Client: The target is the domain amino terminal to an FKBP-type peptidyl-prolyl isomerase from Candidatus Pelagibacterales: MKKYILIILSFLIYPFCSVAETKEQKQLVNCTGIYYAYSMIPQGQLELDKIVHSIAAKKFLNSHLLKTGLNEDKLNKDLLAIVDELYGQPYDGDKVKKCDDFIYKTISNSKEEILKIVNSGVY

The starting binder is an antibody Fv: VH: EVQLVQSGAEVKKPGSSVKVSCKASGGTSVNLGYSWVRQAPGQGLEWMGGIDRIFRSINYAQKFQGRVTITADESTSTAYMELSSLRSEDTAVYYCARDYKLGGKISYSWGQGTLVTVSS VL: NFMLTQPHSVSESPGKTVTISCTRSSGNIDFVFVYWYQQRPGSAPTTVIYRDDIRPSGVPDRFSGSIDSSSNSASLTISGLKTEDEADYYCQSSDSSFKIKVFGGGTKLTVL

Co-folded model of the target and the binder:
Amino acid sequence: MKKYILIILSFLIYPFCSVAETKEQKQLVNCTGIYYAYSMIPQGQLELDKIVHSIAAKKFLNSHLLKTGLNEDKLNKDLLAIVDELYGQPYDGDKVKKCDDFIYKTISNSKEEILKIVNSGVY
Amino acid sequence: EVQLVQSGAEVKKPGSSVKVSCKASGGTSVNLGYSWVRQAPGQGLEWMGGIDRIFRSINYAQKFQGRVTITADESTSTAYMELSSLRSEDTAVYYCARDYKLGGKISYSWGQGTLVTVSS
Amino acid sequence: NFMLTQPHSVSESPGKTVTISCTRSSGNIDFVFVYWYQQRPGSAPTTVIYRDDIRPSGVPDRFSGSIDSSSNSASLTISGLKTEDEADYYCQSSDSSFKIKVFGGGTKLTVL
Repeated sequence: MKKYILIILSFLIYPFCSVAETKEQKQLVNCTGIYYAYSMIPQGQLELDKIVHSIAAKKFLNSHLLKTGLNEDKLNKDLLAIVDELYGQPYDGDKVKKCDDFIYKTISNSKEEILKIVNSGVY
Repeated sequence: EVQLVQSGAEVKKPGSSVKVSCKASGGTSVNLGYSWVRQAPGQGLEWMGGIDRIFRSINYAQKFQGRVTITADESTSTAYMELSSLRSEDTAVYYCARDYKLGGKISYSWGQGTLVTVSS
Repeated sequence: NFMLTQPHSVSESPGKTVTISCTRSSGNIDFVFVYWYQQRPGSAPTTVIYRDDIRPSGVPDRFSGSIDSSSNSASLTISGLKTEDEADYYCQSSDSSFKIKVFGGGTKLTVL
């Protein structure tokens, strides 16, 4: 009886934990949306290195967030809302710097992993 | 406010094609995309397809795949919908709709509609 | 593929509140956006709610949208009903990839 109750309770707790976003995860999602929006700015309207950095950071963060157990469809909805809000607005280097500083502090080796994506030439 | 003006009513024979235009005019805006929606007499709204400007994609409802072509000319701010192999059941009012930003806010406009009548 | 089911008609008296439901047949409604359109007889539709619960400029605040996760449905609520609210109302949503759009069957609102 107690074994089965604990198993059931553990199973029920697991889904709730995987759905709950931390303040940290919410900020990572917001930064992912910012990089996503800037990754789509046409070459010629933004320097290529800034576009490439945004592509690489978005790819890294998207993979990282899915590995943390966020639901992919929910993540895509949240990213779409941020992209729609930022579309047509100019690049904001201060937002990007704040996001860079945050992800480098929060996710070990994130700077190195993003640079590997940049240097791979796969975009 | 962005206004959408569609081309005039058309009478078509079965087997022919129709091309409806939708011209956007009015203040400075950022175009987010176009949708084409039709409404047969006494019936509800039916999405045919659309253009997403953010993700640069064109998508069609399965029912119309292969018969509908949606295009846009950004230099004239005009969208087009062409429906081929017309049948009597294609008789409907055809609407264009545009999603856009004005003053940083998302806004929506619908055209006045274009009646297309398909008869022998 | 999915459907959006609406009641065929609803009616209510002026000054009262009406709620129009929109139930999604498959896929989680929380992971997509729902839009609401008003169409008066003989007129083009107008957008009254976008992205679940946001009113476009010019839409009265007596119009509101909501999502009920447990029933996989959206609702349009019109409070302080006026005779000018008599119209057909359509919900619309997309597939999970945000590529394909589907309209509900529509609801005729009668204000009596």

Where do they meet?

Consultant: Mainly along the target's helical stretch from D73 to E85, with nearby Y36 and M40 and the loop residues N71 and Y87. Target residues carry no prefix, while H: and L: mark the binder's heavy and light chains, each numbered sequentially. All structures and binding effects here are computed, not measured, and could be mistaken.

Client: The first round is L:F31N, in CDR-L1, where the phenylalanine rests against N71, D73 and K74. Does it reduce the binder's hold?

Consultant: No, the predicted hold is about the same, and the starting design stays. Asparagine keeps D73 and K74 but leaves N71, and H:F55 loses V83. The ring seems dispensable here.

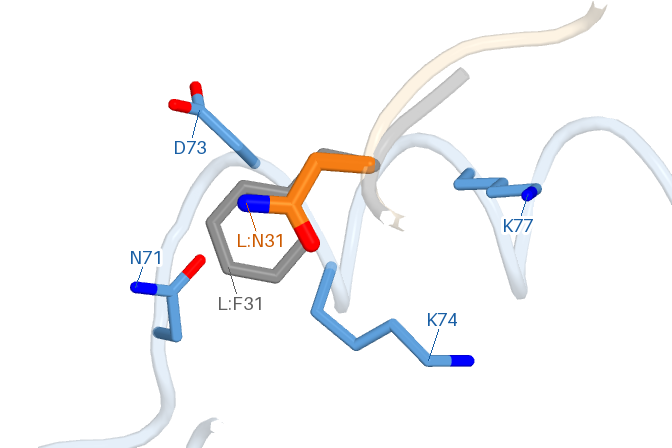
L:F31N beside N71, D73, K74 and K77, with the old side chain gray, the new one orange and target residues blue. Throughout, dashed lines are the polar contacts of just the one model drawn; only those that persist from model to model count as bonds in the text.

Client: Is L:F31D, replacing that same ring, predicted to strengthen or weaken binding?

Consultant: To weaken it greatly, leaving no reliable pose. Since the similarly sized asparagine is tolerated, repulsion between aspartate and the target's D73 is a plausible cause.

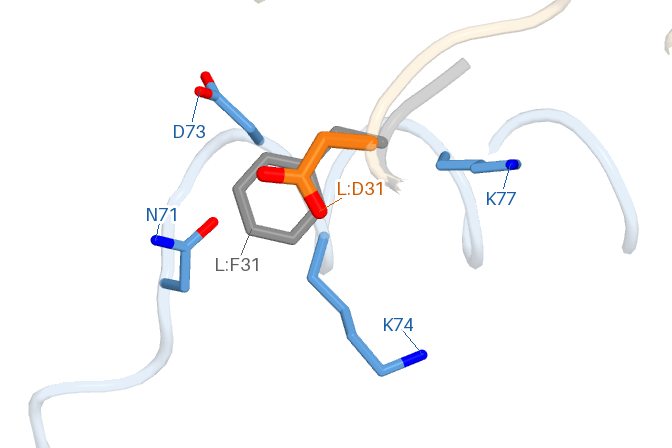
L:F31D with target residues N71, D73, K74 and K77.

Client: H:V30 touches Y87, L:D53 has no steady contact, and L:F98 lies against K77 and L80. Does H:V30S + L:D53T + L:F98Y hold on more tightly?

Consultant: Seemingly not; its predicted grip loosens. There is no dependable pose to interpret, and none of the three replacements can be blamed individually.

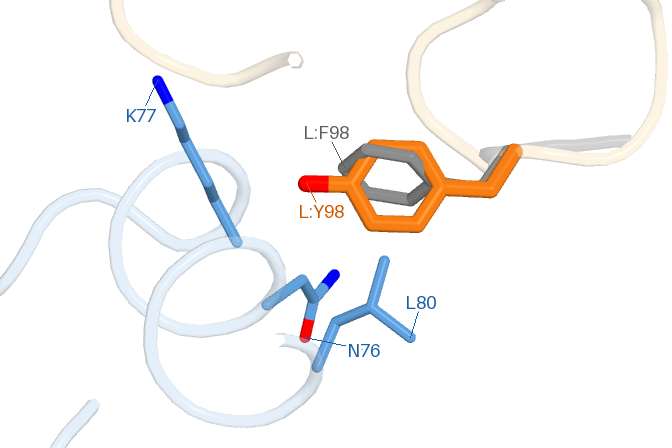
L:F98Y near N76, K77 and L80, with the variant laid onto the earlier design's pose.

Client: H:F55, in CDR-H2, contacts Y36, M40, L80 and V83. Does binding rise with H:F55L + L:F31N, which also removes the ring beside N71, D73 and K74?

Consultant: Yes, predicted binding rises, making this the best design so far. Leucine touches only L80, and asparagine meets D73 and K74. H:R56 now leans on M40, while L:F33 loses L80. Because L:F31N alone changes little, the gain probably comes from the leucine or from the pairing.

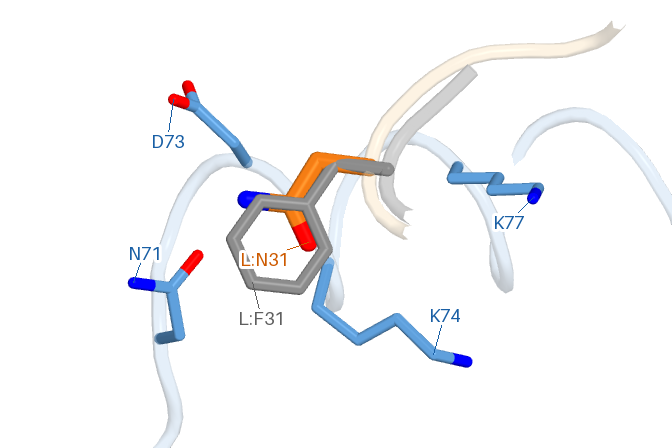
L:F31N among N71, D73, K74 and K77.

Client: H:N31, in CDR-H1, only grazes Y87. Which direction does binding move with H:N31D?

Consultant: Sharply upward in the prediction, so H:N31D joins the best design so far. Aspartate also just grazes Y87, so contacts don't explain the gain. An effect on loop shape or longer-range electrostatics is possible.

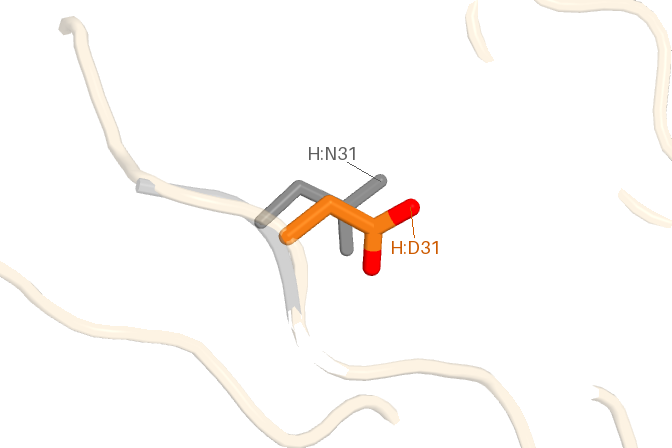
H:N31D, with no target residue close enough to be drawn.

Client: L:V32 hydrogen-bonds to K77 through its backbone. Judge L:V32A: does binding drop?

Consultant: Yes, modelled binding drops. The backbone bond survives, and L:D30 even gains a salt bridge to K77. Valine's branched side chain may support the loop in a way alanine cannot.

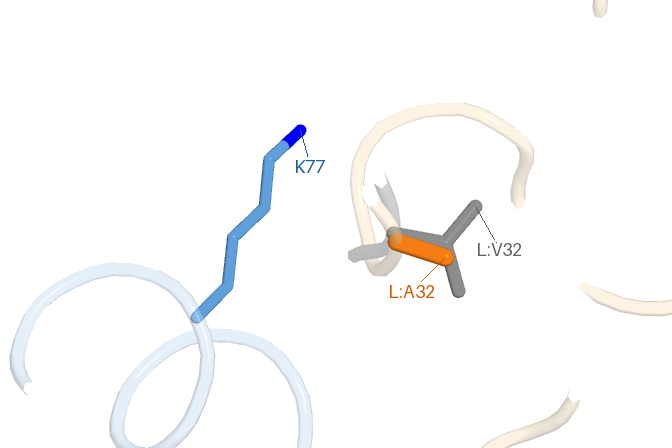
L:V32A beside the target's K77.

Client: L:N31 sits against D73 and K74. Does L:N31W reduce the hold?

Consultant: Yes, the predicted hold is reduced. Tryptophan reaches N71 as well as D73 and K74, and H:I54 picks up M40. A bulky ring may be a poor partner for this polar patch, even though it touches more of it.

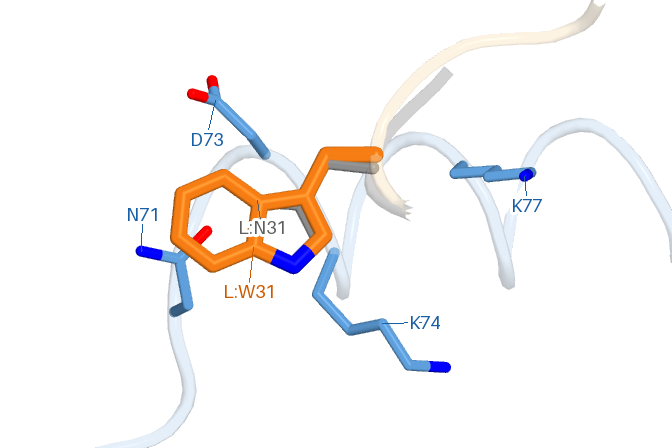
L:N31W with N71, D73, K74 and K77.

Client: H:L55 touches L80, L:I29 brushes K77, and L:F98 covers N76, K77 and L80. Is H:L55W + L:I29W + L:F98S predicted to strengthen or weaken binding?

Consultant: To weaken it severely, with no trustworthy pose. Crowding by the tryptophans or loss of the phenylalanine could be responsible, but this round cannot separate them.

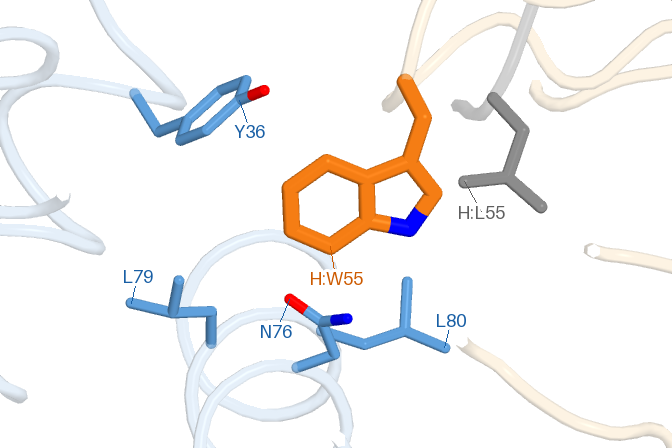
H:L55W near Y36, N76, L79 and L80.

Client: L:F98Q changes only that CDR-L3 ring over N76, K77 and L80. Does this variant hold on more tightly?

Consultant: Seemingly not; its computed grip is far looser. Glutamine retains only L80. The flat, nonpolar ring probably covers the leucine and the hydrocarbon stem of K77 better than a flexible amide can.

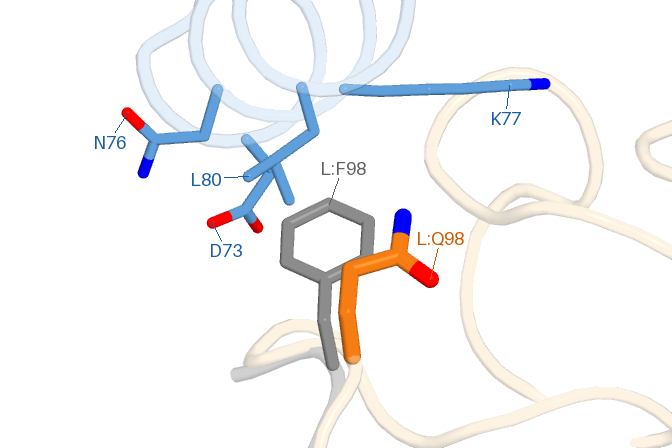
L:F98Q beside D73, N76, K77 and L80.

Client: L:F33 rests on K77 and A81. Does binding rise after L:F33D?

Consultant: No, predicted binding falls steeply, and no clear pose emerges. Although K77 is positive, this spot seems to need nonpolar packing, and burying a carboxylate is costly.

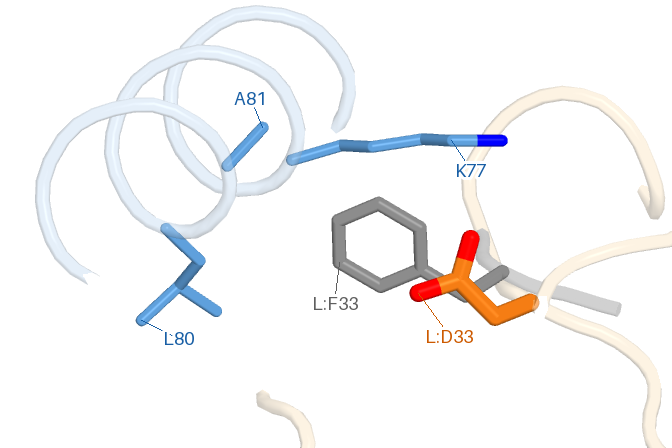
L:F33D with K77, L80 and A81.

Client: H:R56 hydrogen-bonds to the backbone of M40, and the framework residue L:Y50 to D84. Which way does binding move with H:R56M + L:Y50N?

Consultant: Downward, by prediction. Neither new residue makes steady contact, though H:I54 gains M40 and H:I106 gains D84. The lost hydrogen bonds may outweigh that packing, but their separate shares are unknown.

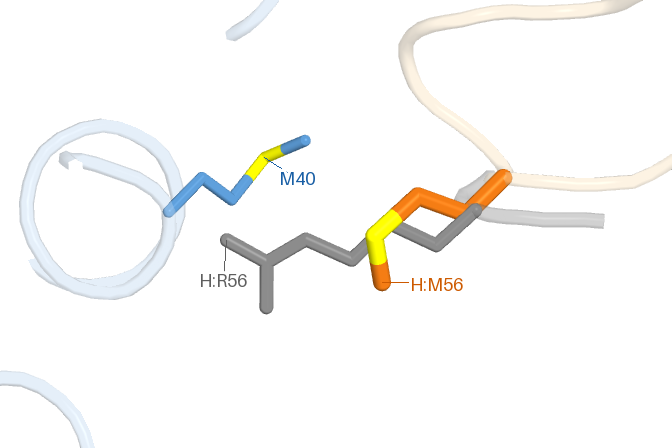
H:R56M beside the target's M40.

Client: H:L32 lies against Y87. Judge H:L32V: does binding drop?

Consultant: No, it is predicted to hold roughly steady, and leucine stays. Valine still meets Y87, suggesting that a shorter side chain is enough for this contact.

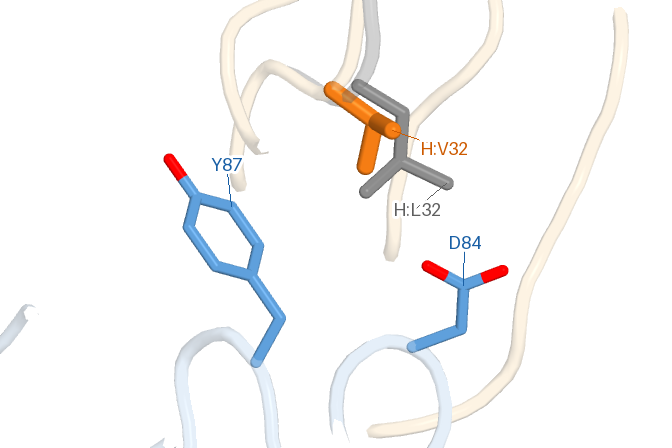
H:L32V near D84 and Y87.

Client: H:L32N + L:D30Y + L:N31G replaces that leucine on Y87, an aspartate whose backbone bonds to K77, and the asparagine on D73 and K74. Does it reduce the hold?

Consultant: Yes, the expected hold is reduced. H:N32 keeps Y87 and hydrogen-bonds to D84, while L:Y30 keeps the backbone bond and adds K74. L:G31 only skims D73, K74 and K77. Lost packing or a floppier loop might offset the additions, though no replacement is isolated.

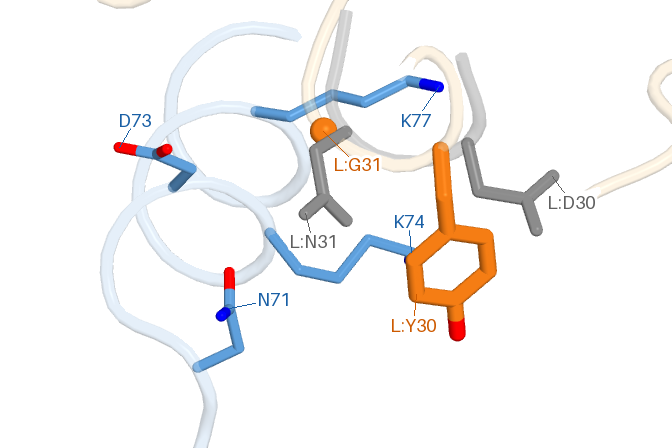
L:N31G and L:D30Y with N71, D73, K74 and K77.

Client: L:N31F restores the starting ring in place of the asparagine on D73 and K74. Is it predicted to strengthen or weaken binding?

Consultant: To weaken it greatly. Phenylalanine touches N71, D73 and K74 again, while H:L55 loses L80. The opposite swap is about neutral in the starting design, so asparagine's advantage apparently depends on the accompanying heavy-chain replacements.

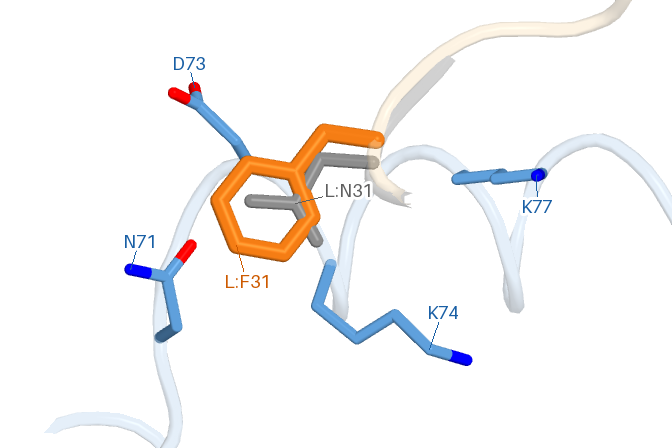
L:N31F among N71, D73, K74 and K77.

Client: H:D31 makes only glancing contact with Y87. Does H:D31Y hold on more tightly?

Consultant: Seemingly not; its modelled grip loosens sharply. Tyrosine hardly reaches Y87 either, and H:R56 loses its bond to the M40 backbone. A large ring here may disturb the neighboring loops.

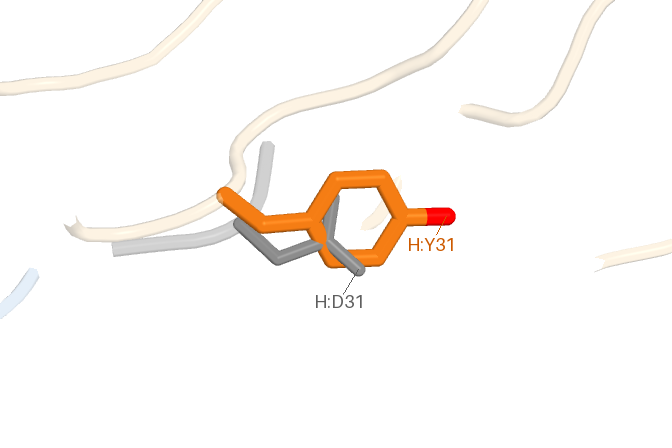
H:D31Y, with no target residue near enough to show.

Client: H:D31 grazes Y87, H:L32 rests on it, and L:D30 bonds to K77 through its backbone. Does binding rise after H:D31S + H:L32K + L:D30G?

Consultant: Yes, predicted binding rises, and this becomes the best design so far. H:K32 keeps Y87 and forms a salt bridge with D84. H:S31 still grazes Y87, L:G30 keeps the backbone bond, and L:R51 gains A81. Lysine plausibly suits the spot, offering a hydrocarbon stem to the ring and a positive tip to the acid, but the credit belongs to all three together.

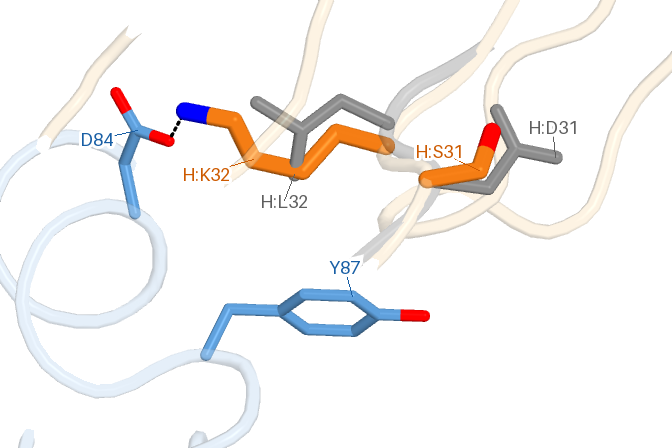
H:L32K and H:D31S with D84 and Y87.

Client: Which design ranks highest overall?

Consultant: The one carrying H:N31S + H:L32K + H:F55L + L:D30G + L:F31N relative to the start. It is predicted to bind far better than the starting design, with a confidently modelled interface. Its sequence is: VH: EVQLVQSGAEVKKPGSSVKVSCKASGGTSVSKGYSWVRQAPGQGLEWMGGIDRILRSINYAQKFQGRVTITADESTSTAYMELSSLRSEDTAVYYCARDYKLGGKISYSWGQGTLVTVSS VL: NFMLTQPHSVSESPGKTVTISCTRSSGNIGNVFVYWYQQRPGSAPTTVIYRDDIRPSGVPDRFSGSIDSSSNSASLTISGLKTEDEADYYCQSSDSSFKIKVFGGGTKLTVL

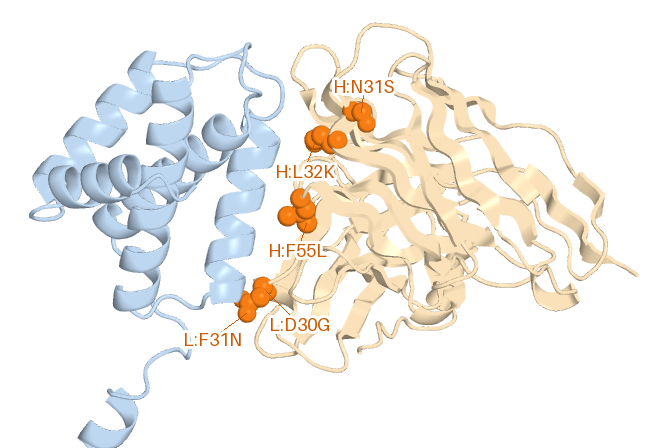
The whole final complex, with the target pale blue, the binder pale orange and side chains that differ from the start as orange spheres.

Client: What does this target want from a binder?

Consultant: The predictions favor aromatic packing over K77 and L80, supplied by L:F33 and L:F98. K77 also takes a salt bridge from L:D52 and backbone hydrogen bonds from L:G30 and L:V32, where valine is preferred to alanine.

Around D84 and E85, they favor positive side chains. H:K32 and L:R51 form salt bridges, and H:K101 bonds to the target's backbone, though none of these is tested alone. H:V30 and H:I54 give Y87 nonpolar partners, and leucine suffices at H:55 against L80. Small polar residues do best at H:31, as does asparagine at L:31, where it hydrogen-bonds to N71 in the final design.

They argue against aspartate at L:31 or L:33, glutamine at L:98, tyrosine at H:31 and, with the heavy-chain replacements in place, large rings at L:31. Extra contacts alone are a poor guide, since several variants gain them and still lose predicted binding.